Side-chain swaps in a minibinder against a P-II family nitrogen regulator

The target is a P-II family nitrogen regulator.

Target sequence: MKEIKAFIKPNRIQRVIEALSDNGFKSMTLSQAEGTGAFKSKGARPSLDFHVTDSPVVKLELVCQNEEAQAAIEIILKNSKTEEPGDGIIYIANIEDAFQIKTGDSLKKD

Starting minibinder sequence: DEIVFNVNVRDRSGEIVQVRSTVYENDDGLFVIEPDADGVSDEAIRLATAFLREAMPKLPWAN

Computed backbone of the complex, before any changes:
Amino acid sequence: MKEIKAFIKPNRIQRVIEALSDNGFKSMTLSQAEGTGAFKSKGARPSLDFHVTDSPVVKLELVCQNEEAQAAIEIILKNSKTEEPGDGIIYIANIEDAFQIKTGDSLKKD
Amino acid sequence: DEIVFNVNVRDRSGEIVQVRSTVYENDDGLFVIEPDADGVSDEAIRLATAFLREAMPKLPWAN
Repeated sequence: MKEIKAFIKPNRIQRVIEALSDNGFKSMTLSQAEGTGAFKSKGARPSLDFHVTDSPVVKLELVCQNEEAQAAIEIILKNSKTEEPGDGIIYIANIEDAFQIKTGDSLKKD
Repeated sequence: DEIVFNVNVRDRSGEIVQVRSTVYENDDGLFVIEPDADGVSDEAIRLATAFLREAMPKLPWAN
């Protein structure tokens, strides 16, 4: 199986989600990521709002079968690319298995 | 057709909470977010729901 991680600009995330969904990728993990100096302290988040000078990004994660990974990567690349610097990268990792905590079921297709 | 999202949010205590939410189109063509509330605070549900709406602002949301 593969784990795919991508850091996507907010103005592209809807297009990426829709394209992944249209191509059969129906389960995703989303997080708000902050690429600024706003979190300089270890542990607790500061109590005041930060004035962020960098644009926030969305972290998208998905798990898929090996044969699906190239299609997912191509969809993300096509829909996340801009004409500006800082479009980020996609991380791809081999994973042995993934289990749904609620059911204990493996996501591996065999 | 349904899309399942796991949304990671930071609550007021600074803890990261994952909210599983299903997004689907209802019979009126409007999109609905249905969070799995089991063991999840109302704050985390509100944060995750707001995040999904902000991530997909062009969808016709039911509410």

All structures and effects on binding described here are computed estimates that have not been tested by experiment.

Against the target, N8D+E15R makes for a worse predicted binder. On the binder's first strand, N8 pairs its backbone with target L30 and hydrogen bonds to target S31. Aspartate keeps the pairing and still rests against S31, but loses the hydrogen bond to it. Binder position 15, on the second strand, makes no lasting contact with either side chain. The lost bond is a plausible cause, although the two swaps are not tested apart. The starting design remains the current lead.

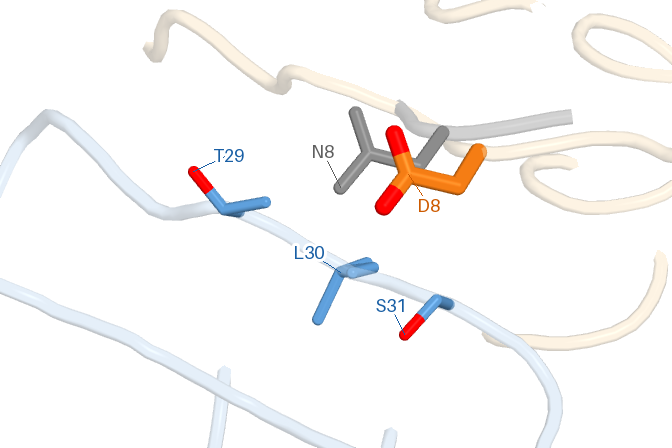
N8D is shown near target T29, L30 and S31, with the old side chain in gray, the new one in orange and target residues in blue. These views use one predicted model apiece and draw its polar contacts as dashes; the discussion ignores those that don't recur across predictions.

K58D, applied to this binder, yields a tighter binder in the prediction. Before and after, this loop residue lies against target Q14 and forms a backbone hydrogen bond to it, so the contacts do not explain the gain. A short acidic side chain may suit the loop or its electrostatic surroundings better than a long basic one. K58D is carried forward.

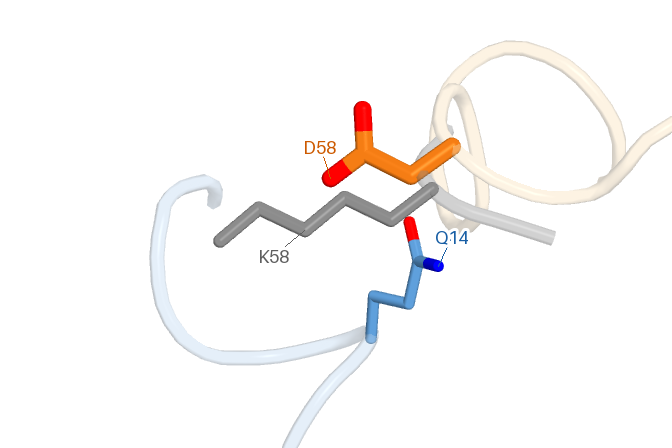
K58D is shown beside target Q14.

Predicted binding with N6D+A55V improves. Binder position 6, on the first strand, keeps its backbone hydrogen bonds to target M28 and L30 and its contact with target T29. In the binder's helix, A55 only grazes target I13 and Q14, whereas valine settles against I13. Meanwhile, binder N8 stops resting on target S31. The added hydrophobic contact is a reasonable explanation, but this step cannot credit either swap alone. Both join the current lead.

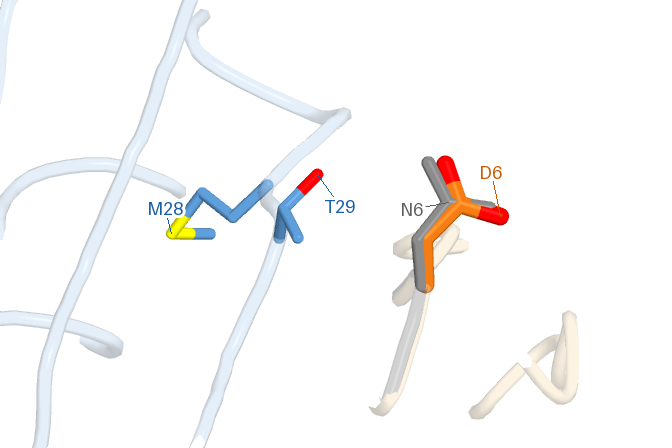
N6D is shown beside target M28 and T29.

Compared with the current lead, Q18S+F51Y is predicted to be about equivalent. On the binder's second strand, serine gives up the faint contact of Q18 with target T29. In its helix, F51 covers target L30, S31, Q32 and V58. Tyrosine adds a hydrogen bond to the S31 backbone but loses V58. Gains and losses may cancel, and neither swap is kept.

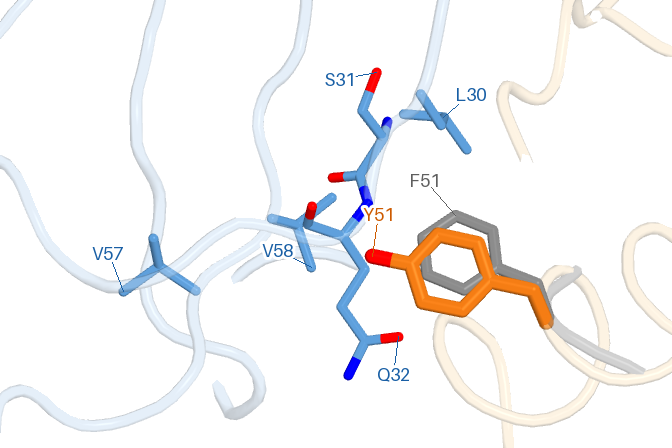
F51Y is shown with target L30, S31, Q32, V57 and V58.

For E54D, the computed verdict on binding is neutral. This position in the binder's helix has no persistent partner on the target before or after, and shortening the side chain preserves its charge. The current lead keeps E54.

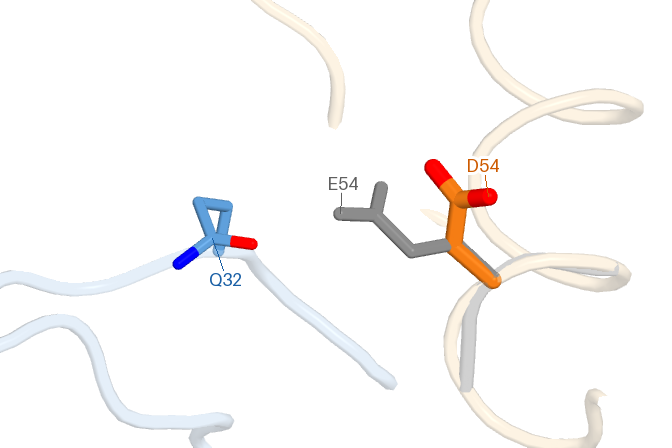
E54D is shown with target Q32.

Binding is next evaluated for I3T, which is predicted to help. On the binder's first strand, I3 lies against target S21 and K26. Threonine maintains the K26 contact and forms a hydrogen bond to S21. It is branched like isoleucine, a shape that suits strands, and its hydroxyl probably makes a better partner for serine than a hydrocarbon does. I3T enters the current lead.

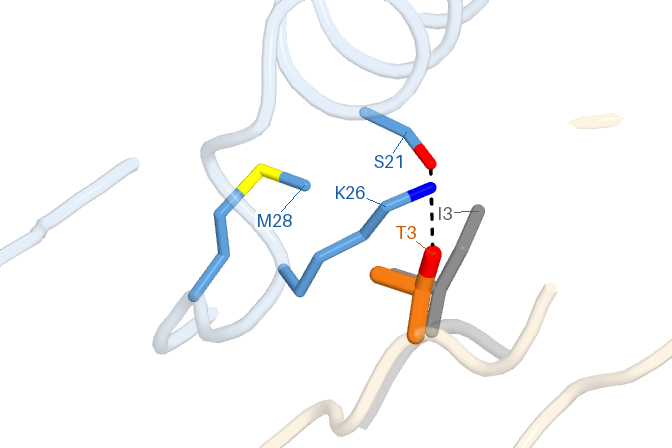
I3T is shown with target S21, K26 and M28.

R46A makes for an essentially unchanged binder in the model. Neither arginine nor alanine engages the target from this part of the binder's helix, which is consistent with a large, charged side chain being dispensable here. The swap is not retained.

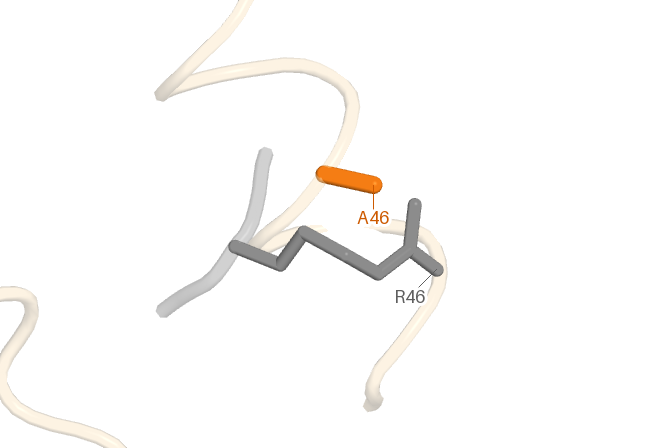
R46A is shown with no target residue close enough to be drawn.

Applying L59K yields a binder predicted to match the current lead. In the binder's loop after the helix, L59 only brushes target Q14 and E18, while lysine forms a salt bridge with E18. Exposed ion pairs often gain little over contact with water, which may be the case here. L59 stays.

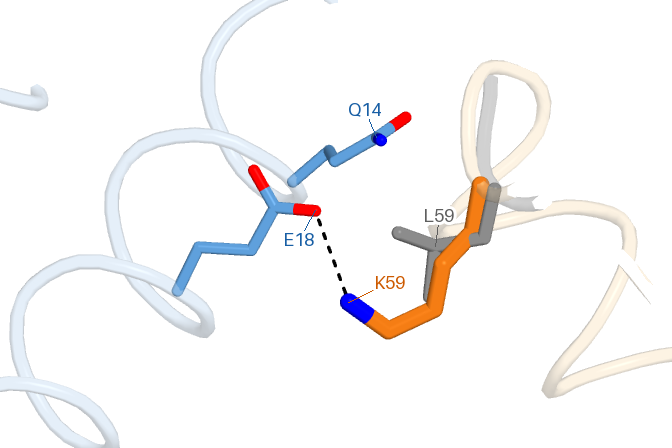
L59K is shown with target Q14 and E18.

Modelled binding with D6N+L47E holds. Restoring asparagine at binder position 6 preserves the backbone bonds to target M28 and L30 and the contact with target T29. Position 47 in the binder's helix stays out of the interface. This suggests that the charge at position 6 matters little and that A55V drove the earlier gain, though the accompanying L47E leaves that uncertain. The current lead is unchanged.

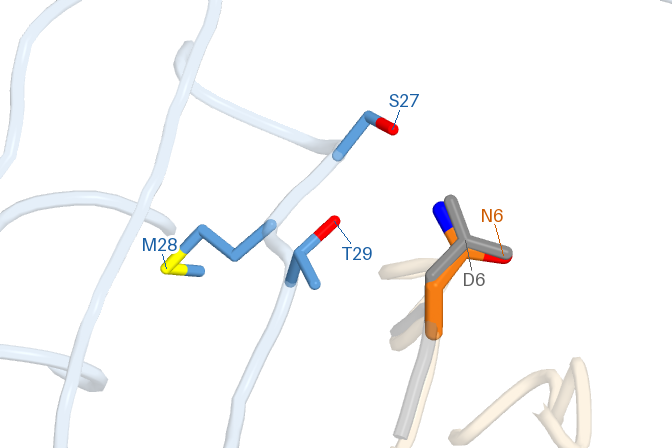
D6N is shown with target S27, M28 and T29.

Set against the current lead, M56L comes out about equal in predicted binding. Both side chains reach from the binder's loop to Q14 and I17 on the target's helix, and with leucine the neighboring binder P57 also meets Q14. Either hydrophobic residue appears adequate for this patch, and M56 is retained.

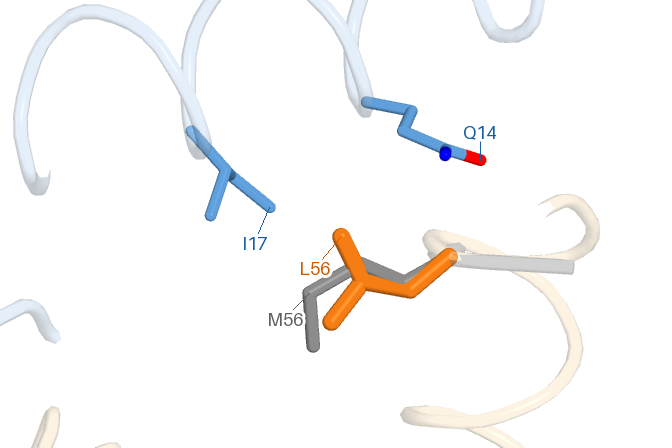
M56L is shown with target Q14 and I17.

Looking at R12K+L59K, the predicted verdict is neutral. Binder loop position 12 keeps its positive charge and remains without a stable partner on the target. Binder K59 again forms a salt bridge with target E18, again with no evident benefit. Neither swap is adopted.

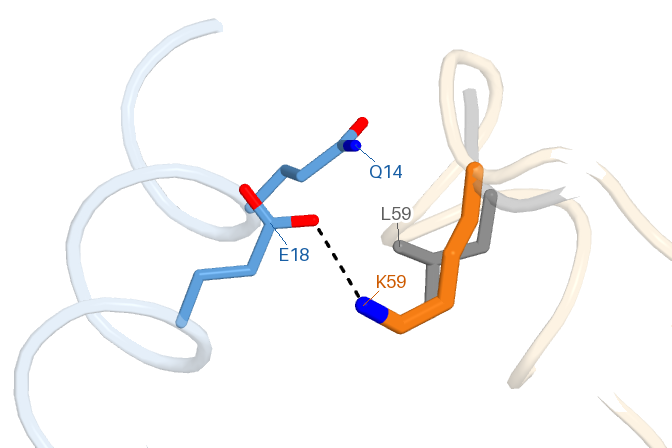
L59K is shown beside target Q14 and E18.

When binding is computed for D1S, the swap neither helps nor hurts. Binder D1 forms a salt bridge with target K26 in the starting design, but in the current lead it hardly reaches that residue. Serine makes a hydrogen bond to K26, which may be worth little at a presumably mobile chain end. D1 stays.

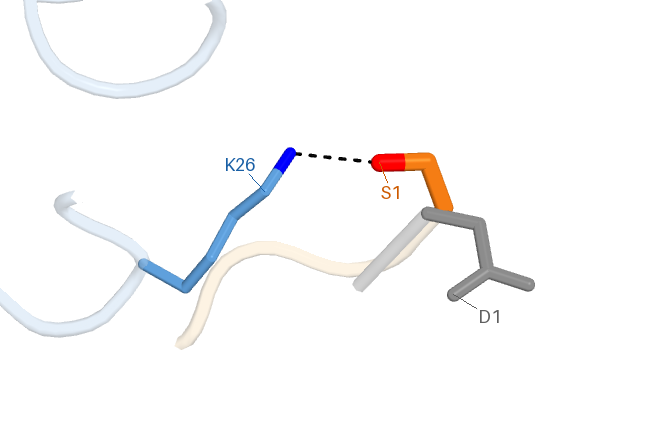
D1S is shown with target K26.

Against the target, F5S makes for a far worse predicted binder. From the binder's first strand, F5 rests on target I17, M28 and L30, a hydrophobic patch spanning helix and strand. With serine, the binder can no longer be placed reliably on the target, so no new contacts can be described. A small polar side chain probably leaves the patch unfilled and deprives the interface of an anchor. The current lead keeps F5.

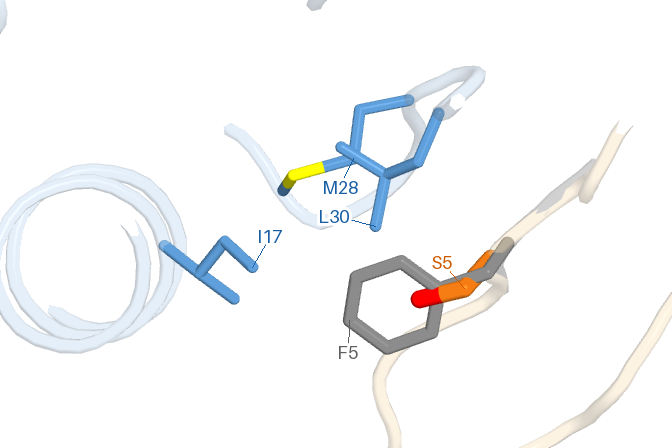
F5S is shown with target I17, M28 and L30.

D38E, applied to the current lead, yields much the same expected affinity. Aspartate in this binder loop has no regular target partner, whereas the longer glutamate reaches target K102 and forms a salt bridge. The cost of ordering and desolvating flexible side chains may offset their attraction. The swap is set aside.

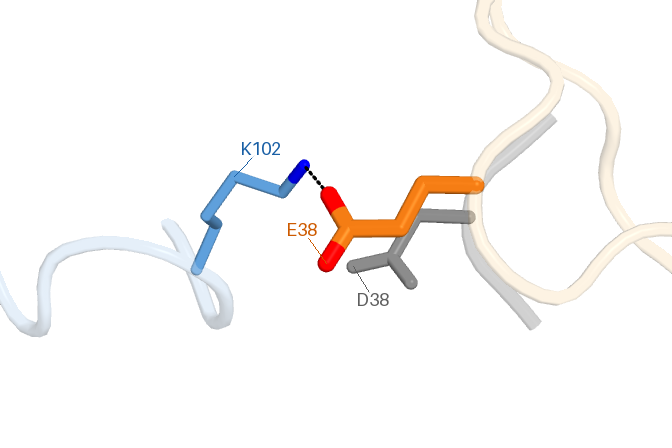
D38E is shown with target K102.

Predicted binding with E2Q holds steady. Near the binder's N terminus, glutamate and glutamine alike make only glancing contact with target K26, so the negative charge seems to contribute little. E2 remains.

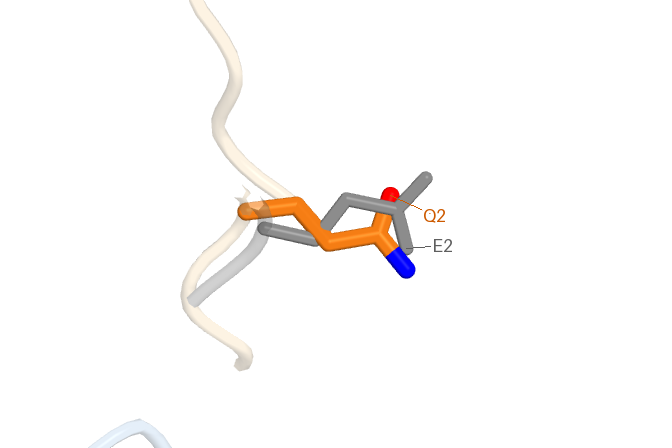
E2Q is shown with no target residue near enough to be drawn.

Relative to the current lead, F5L is predicted to bind about equally well. Leucine on the binder's first strand maintains the contacts with target I17, M28 and L30. Read alongside F5S, this suggests that the patch needs hydrophobic bulk but does not require an aromatic ring. F5 is kept.

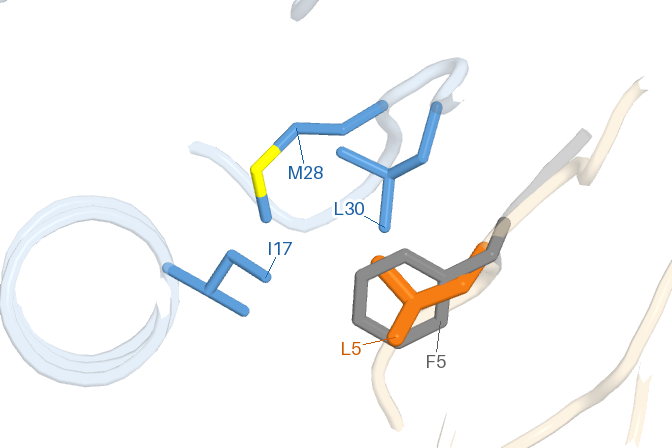
F5L is shown with target I17, M28 and L30.

For D6V, the modelled verdict on binding is unfavorable. Valine at binder position 6 retains the backbone bonds to target M28 and L30 and still lies against target T29, so the contacts leave the loss unexplained. Since aspartate and asparagine both appear acceptable, the position may prefer a small polar side chain to a branched hydrophobic one. D6 stays.

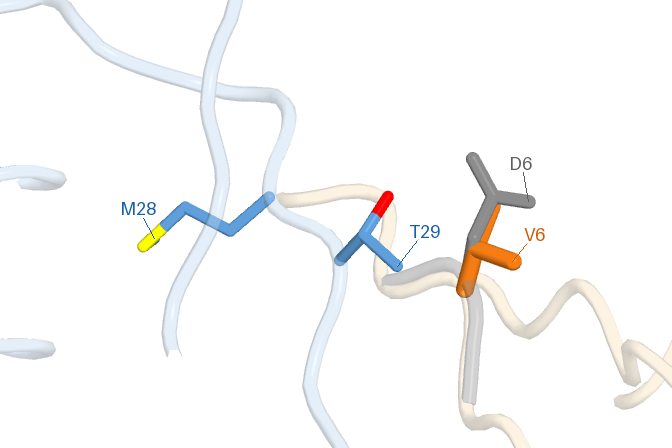
D6V is shown with target M28 and T29.

Binding is evaluated for E2W, which is predicted to hurt. Like glutamate, tryptophan at binder position 2 only skims target K26, and no change in contact accounts for the result. Glutamine is tolerated here, so bulk or exposed hydrophobic surface is a likelier cause than the lost charge. The swap is discarded.

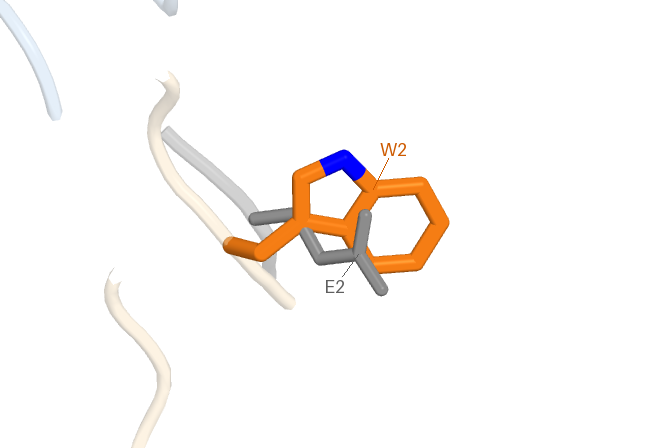
E2W is shown with no target residue close enough to appear.

F51L makes for a binder of about the same predicted strength. From the binder's helix, leucine keeps the contact with target Q32 but gives up target L30, S31 and V58. Binder V55 now reaches V58, which may compensate for the smaller side chain. The current lead retains F51.

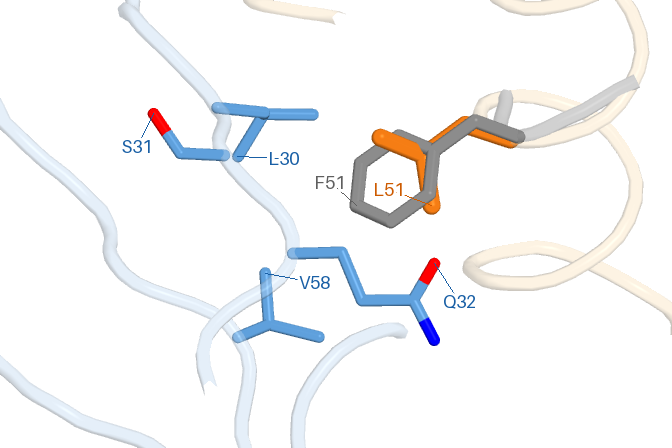
F51L is shown with target L30, S31, Q32 and V58.

The best design overall carries I3T+N6D+A55V+K58D. It is predicted to bind far better than the starting design, and its interface is modelled with confidence.

Final minibinder sequence: DETVFDVNVRDRSGEIVQVRSTVYENDDGLFVIEPDADGVSDEAIRLATAFLREVMPDLPWAN

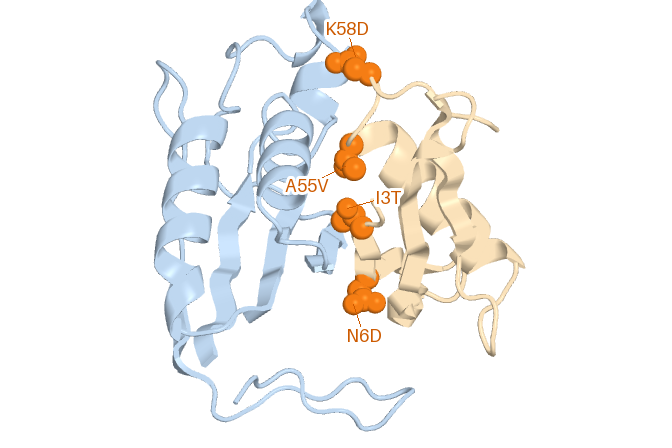
The whole final complex is shown with the target in pale blue, the binder in pale orange and the side chains that differ from the start as orange spheres.

The predictions favor a binder that pairs a strand with the target, using the backbones of binder V4, D6 and N8 to hydrogen bond with target K26, M28 and L30. Along that binder strand, position 5 needs a substantial hydrophobic side chain, phenylalanine or leucine, against target I17, M28 and L30. Position 3 favors threonine, which can hydrogen bond to target S21, and position 6 appears to suit aspartate or asparagine. Asparagine is the safer choice at position 8, although that evidence comes from a paired swap.

The binder's helix and following loop supply most of the remaining interface. Position 51 accepts phenylalanine or leucine near target Q32, valine at 55 probably helps by meeting target I13, and position 56 takes methionine or leucine against target Q14 and I17. At binder position 58, aspartate is preferred to lysine. Binder D36 forms a salt bridge with target K102 in the final model, but adding salt bridges from binder positions 38 or 59 brings no predicted gain. The predictions argue against valine at binder position 6, tryptophan at position 2 and, most strongly, a small polar residue such as serine at position 5.